Engineer: How does a nanobody grip a helical surface that mixes greasy side chains with glutamates and amides? The target is the bacterial flagellar protein FliS.

Target: MANAYGKARQRFVEQEIMNAPVQKLVLMVYDLIITSLQKGDIFKARSAIKELIDGLDFENGGEVAKNLMSLYEYAYRLIGENQIEEASKVFEELREAWVQAFFPNGY

Starting nanobody: QVQLVESGGGLVQVGGSLRLSCVVSGSTSLLSTVGWYRQAPGKRREMVADISFDGSIDYAGSVKGRFTISRDNAKKTSYLQMNNVKPEDTGVYYCRLLLVKDYWGQGTQVTVSS

Analyst: It must cover the nonpolar patches while accommodating their polar neighbours. All structures and binding effects here are computed estimates, untested by experiment. Numbering is sequential along each chain. Mutations are always in the binder, and each design is compared with the parent, the best so far.

Engineer: In CDR2, Phe53 rests on target Ser70, Leu71 and Tyr74; in CDR3, Lys101 touches target Ala101. How would you categorise F53Y/K101E?

Analyst: Strongly affinity-reducing, by prediction. No reliable pose emerges. Burying a hydroxyl or reversing a charge near an acidic surface could each be costly.

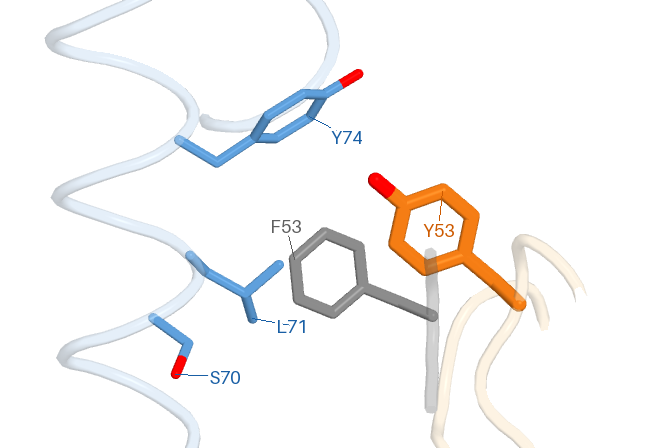
F53Y on the parent's pose near Ser70, Leu71 and Tyr74, with the old side chain gray, the new orange and target residues blue. Only one of the repeated predictions is pictured each time, with dashes for its possible hydrogen bonds; the discussion ignores those that don't recur across predictions.

Engineer: CDR3's Arg96 forms a salt bridge with target Glu63, while Leu98 contacts target Glu63, Val64 and Asn67. Does R96S/L98R strengthen the hold?

Analyst: No, predicted binding weakens. Ser96 has no stable partner and Arg98 only lies against Glu63, so moving the charge apparently replaces neither the bridge nor leucine's fit.

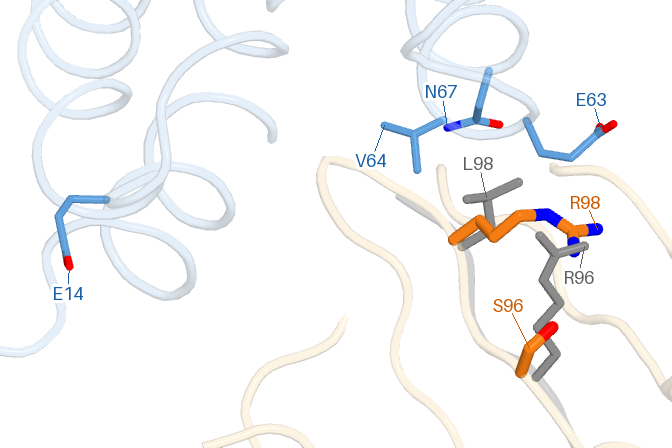
R96S/L98R near target Glu63, Val64 and Asn67.

Engineer: CDR1's Leu31 sits against target Leu71, Val90 and Glu93. True or false: with L31Y, the nanobody binds less well.

Analyst: False; it is predicted to bind better and becomes the parent. Tyr31 keeps those contacts, adds target Tyr74 and Lys89, and hydrogen-bonds to Glu86. The ring probably covers the greasy patch while the hydroxyl reaches its polar rim.

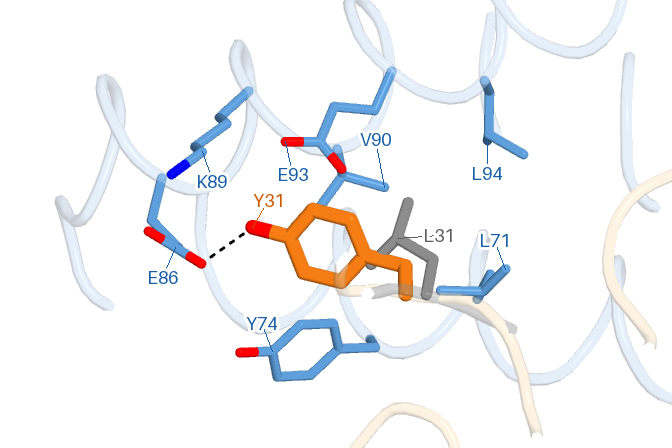
L31Y among target Leu71, Tyr74, Glu86, Lys89, Val90 and Glu93.

Engineer: CDR1's Gly26 grazes target Gln100, and CDR3's Val100 nestles against target Ala97, Trp98 and Phe102. Is G26E/V100Y better, worse or a tie?

Analyst: Far worse in the model, with no credible pose. Tyrosine may overfill valine's niche, or glutamate may disturb the loop.

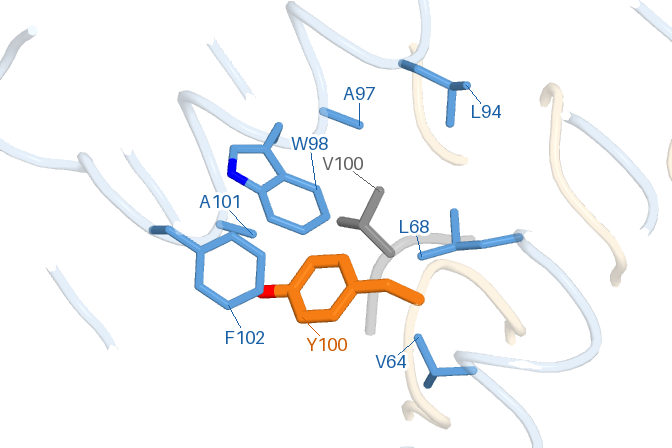
V100Y on the parent's pose near target Ala97, Trp98 and Phe102.

Engineer: Tyr31 spans its patch, while CDR3's Leu99 touches target Leu94 and Ala97 and hydrogen-bonds to Asn67 through its backbone. Which category fits Y31R/L99F?

Analyst: Predicted to be sharply affinity-reducing. Arg31 gains salt bridges to target Glu86 and Glu93 but retains only Leu71 as a packing partner. Phe99 reaches Leu71 but loses the backbone bond. Charge pairing seemingly cannot repay those losses.

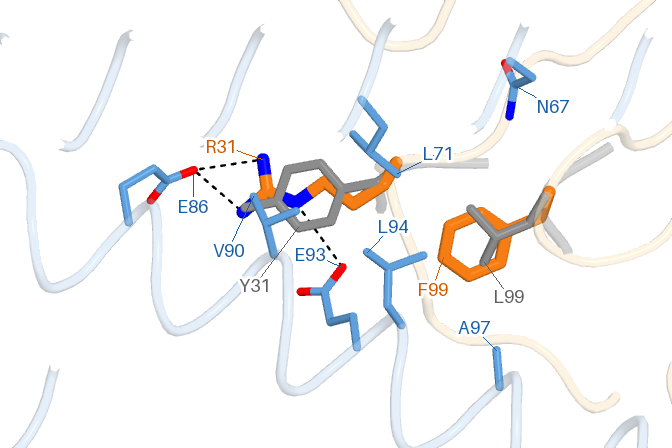
Y31R/L99F near target Leu71, Glu86, Glu93 and Leu94.

Engineer: Lys101 now touches target Ala101 and Phe102, and its neighbour Asp102 brushes target Val64. Does K101F/D102F tighten binding?

Analyst: No, expected binding falls steeply, and the pose is uncertain. Two adjacent rings may crowd this end of CDR3.

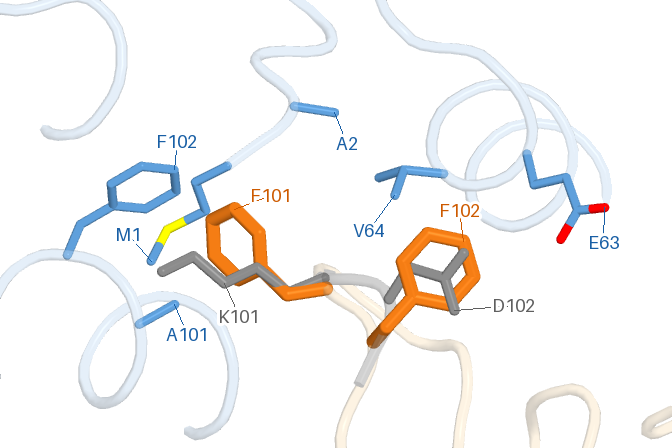
K101F/D102F near target Val64, Ala101 and Phe102.

Engineer: CDR1's Ser27 hydrogen-bonds to target Gln100, and Leu99 lies on target Leu94 and Ala97. True or false: S27K/L99V binds less well.

Analyst: True, as modelled. Lys27 trades Gln100 for a salt bridge with target Glu96. Val99 keeps the backbone bond but loses the packing, probably because it is too short.

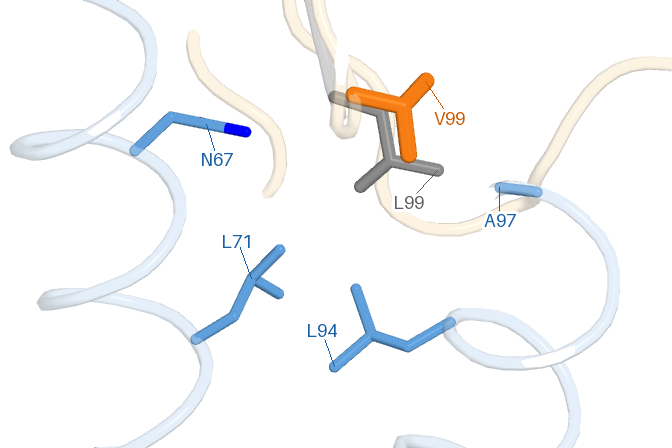
L99V near target Asn67, Leu94 and Ala97.

Engineer: From that same leucine, how would you tag L99F alone?

Analyst: A predicted tie, so the parent stays. Phe99 keeps leucine's contacts and adds target Leu71 and Glu93, without evident benefit. This points to Y31R as the main liability in the earlier pair.

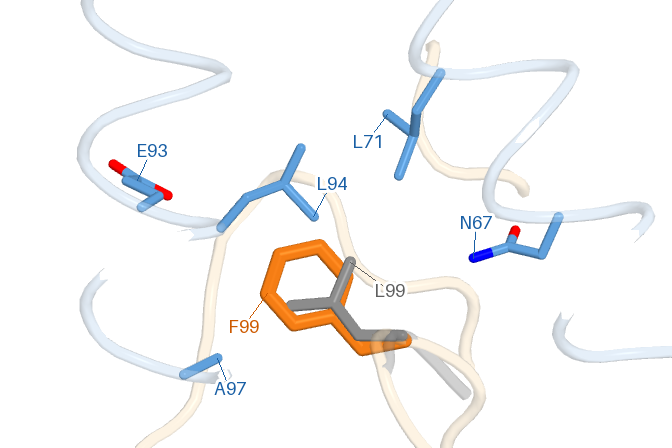
L99F near target Asn67, Leu71, Glu93, Leu94 and Ala97.

Engineer: Return to Lys101, on target Ala101 and Phe102, and Asp102, skimming target Val64. Categorise K101W/D102W.

Analyst: Heavily affinity-reducing, by computation, with no dependable pose. As with the phenylalanines, excess bulk or losing the native charges could explain it.

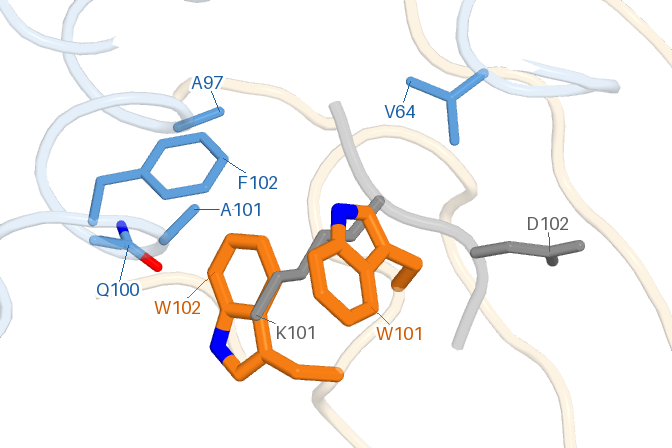
K101W/D102W near target Val64, Ala101 and Phe102.

Engineer: In CDR1, Leu30's backbone hydrogen-bonds to target Glu93, and Tyr31 stretches from target Leu71 to Glu86. Does L30N/Y31H improve the grip?

Analyst: No, predicted binding is much weaker and no pose is convincing. Histidine may lack tyrosine's reach and nonpolar surface, though Asn30 could contribute.

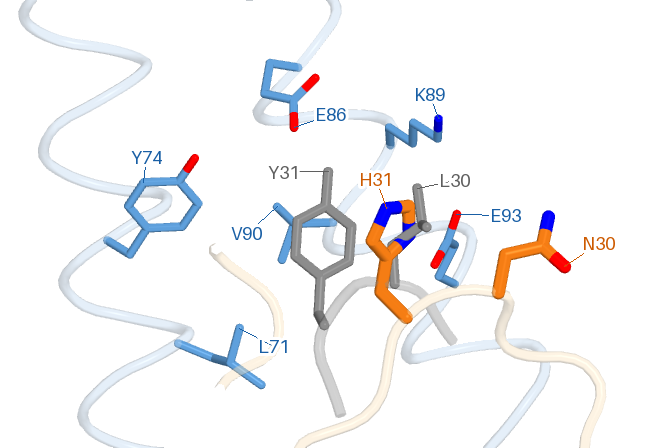
L30N/Y31H on the parent's pose near target Leu71, Glu86 and Glu93.

Engineer: Ser27 bonds to target Gln100, and Leu30 to target Glu93. True or false: S27F/L30S binds less well.

Analyst: False; predicted binding improves, and both mutations carry forward. Phe27 lies across target Glu96, Ala97 and Gln100, while Ser30 only skims Lys89 and Glu93, and Tyr31 loses Tyr74. Covering the helix with a ring plausibly helps, but neither mutation is isolated.

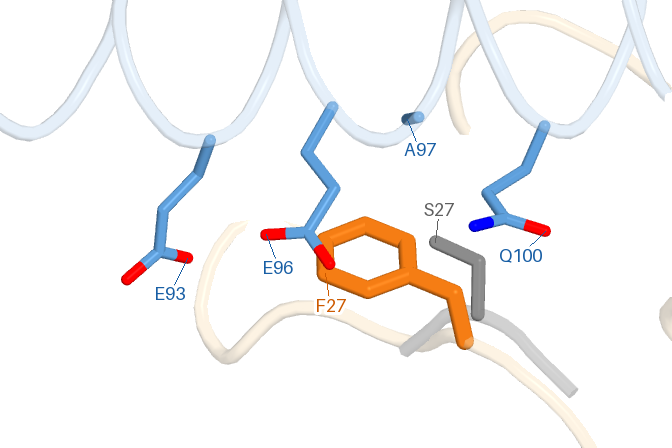
S27F against target Glu93, Glu96, Ala97 and Gln100.

Engineer: Phe27 covers that stretch, and Tyr31 the patch around target Val90. What tag does F27S/Y31L get?

Analyst: Far worse, by prediction, without a trustworthy pose. Both starting residues return beside Ser30, suggesting that this loop relies on at least one of its rings.

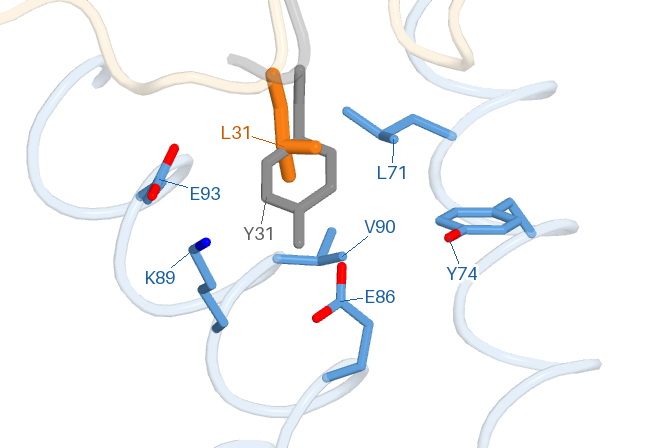
Y31L on the parent's pose near target Leu71, Glu86 and Val90.

Engineer: Phe27 rests on target Glu96, Ala97 and Gln100, and Leu98 on target Glu63, Val64 and Asn67. Categorise F27R/L98Q.

Analyst: Markedly affinity-reducing in the model. Arg27 pairs with Glu96 but leaves Ala97, Gln98 makes only glancing contact, and binder Thr33 loses its hydrogen bond to Asn67. Again, a salt bridge seems poor compensation for lost packing.

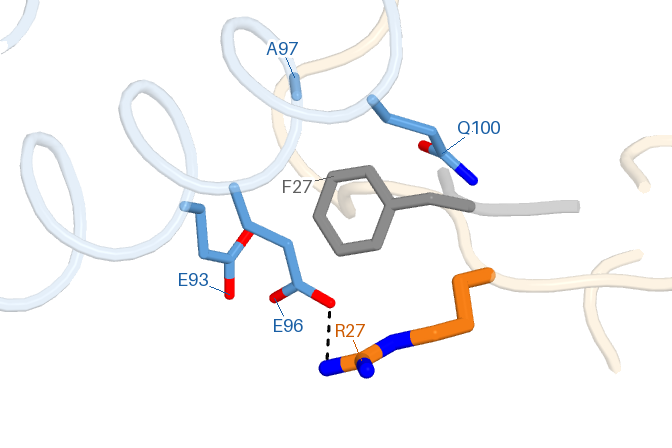
F27R near target Glu96, Ala97 and Gln100.

Engineer: Leu98 and Leu99 flank target Asn67, touching Val64 and Leu94 respectively. Does L98H/L99F strengthen binding?

Analyst: No, it is expected to weaken. Phe99 adds target Leu68 and Leu71, but His98 keeps only Glu63, and Phe27 slips off Glu96 and Ala97. Since L99F tied on the previous parent, histidine is the likelier cause.

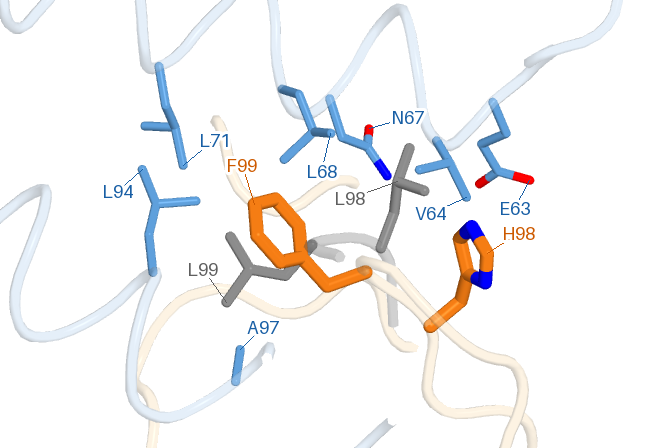
L98H/L99F near target Glu63, Asn67, Leu68 and Leu71.

Engineer: Starting from the same two leucines, true or false: L98M/L99S binds less well.

Analyst: True, the prediction is weaker. Met98 touches only target Glu63, and Ser99 keeps only the backbone bond. Both ends of this hydrophobic contact appear to loosen.

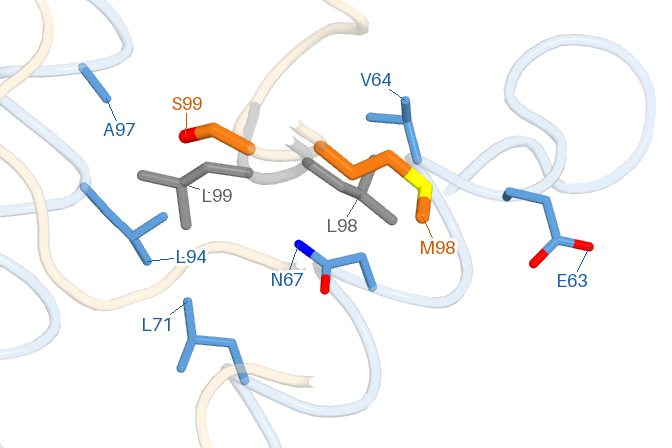
L98M/L99S near target Glu63, Val64, Asn67 and Leu94.

Engineer: Lys101 still touches target Ala101 and Phe102. Tag K101V.

Analyst: A computed tie, and the parent stands. Val101 keeps both contacts and adds target Met1, while Leu98 loses Glu63. Lysine's charge looks dispensable.

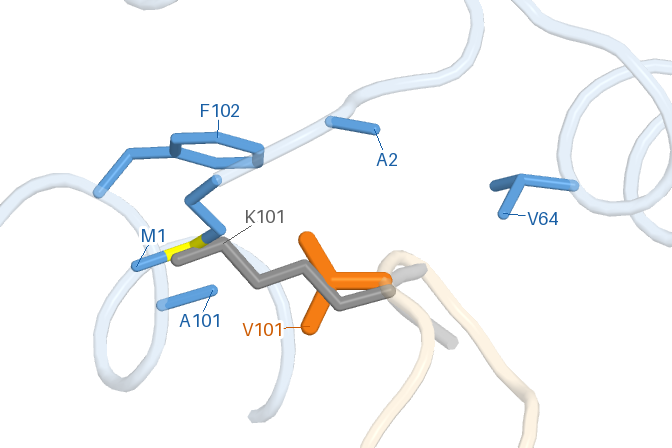
K101V near target Met1, Ala101 and Phe102.

Engineer: CDR1's Thr28 has no lasting target contact. Paired with that same lysine mutation, how does T28V/K101V classify?

Analyst: Predicted affinity-enhancing, making it the parent. Val101 touches target Phe102, framework Val2 meets target Gln100, and Phe27 swaps its packing on Gln100 for a backbone hydrogen bond. The earlier tie suggests T28V matters, but Val28 has no stable partner, so its contacts don't explain the gain.

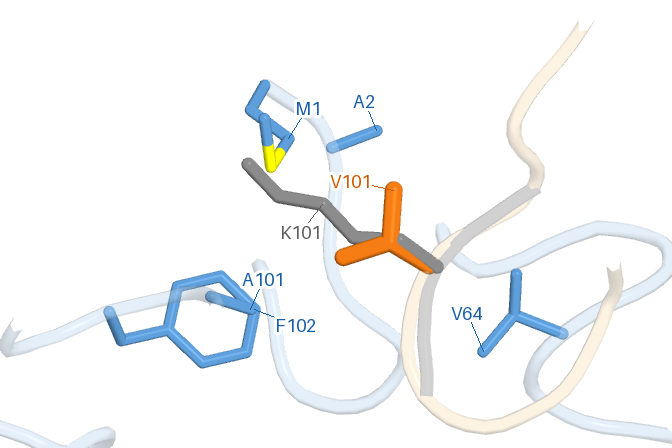
K101V near target Val64, Ala101 and Phe102.

Engineer: Phe53 remains on target Ser70, Leu71 and Tyr74. Does F53V strengthen the hold?

Analyst: No, modelled binding drops sharply, with no reliable pose. Valine probably cannot span that surface. The earlier tyrosine could reach it, but brought a hydroxyl and a second mutation.

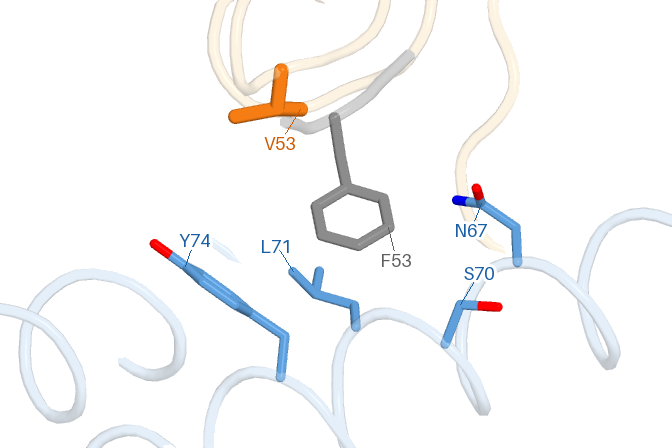
F53V on the parent's pose near target Ser70, Leu71 and Tyr74.

Engineer: Which design comes out best overall?

Analyst: The one carrying S27F/T28V/L30S/L31Y/K101V, predicted to bind far better than the start, with a confidently modelled interface.

Final nanobody: QVQLVESGGGLVQVGGSLRLSCVVSGFVSSYSTVGWYRQAPGKRREMVADISFDGSIDYAGSVKGRFTISRDNAKKTSYLQMNNVKPEDTGVYYCRLLLVVDYWGQGTQVTVSS

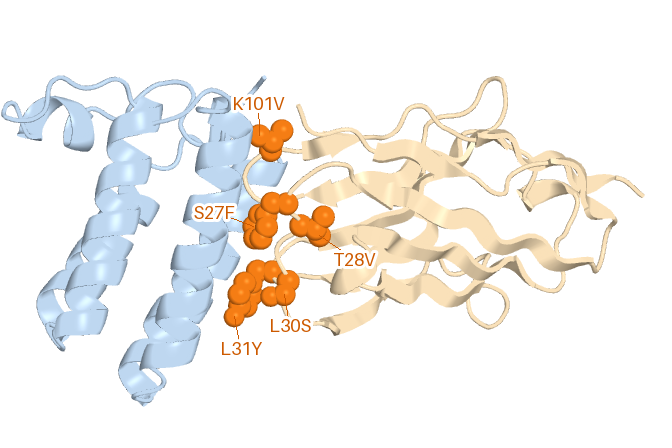
The final complex, with the target pale blue, the binder pale orange and side chains differing from the start as orange spheres.

Engineer: So what does this target want from a binder?

Analyst: The predictions favor nonpolar coverage with hydrogen bonds at its edges. Binder Tyr31 covers target Leu71 and Val90 while bonding to Glu86, Phe53 covers Leu71 and Tyr74, and Phe27 lies over Ala97. Small polar Ser29 and Ser30 bond to target Glu93.

In CDR3, they favor leucine at 98 against target Val64, leucine or phenylalanine at 99 against Leu94, and valine at 100 against Trp98. Valine at 101 is tolerated alone and favored alongside Val28. They argue against shrinking the residues at 53 or 99, placing paired aromatics at 101 and 102, and trading packing for salt bridges, however acidic the surface looks.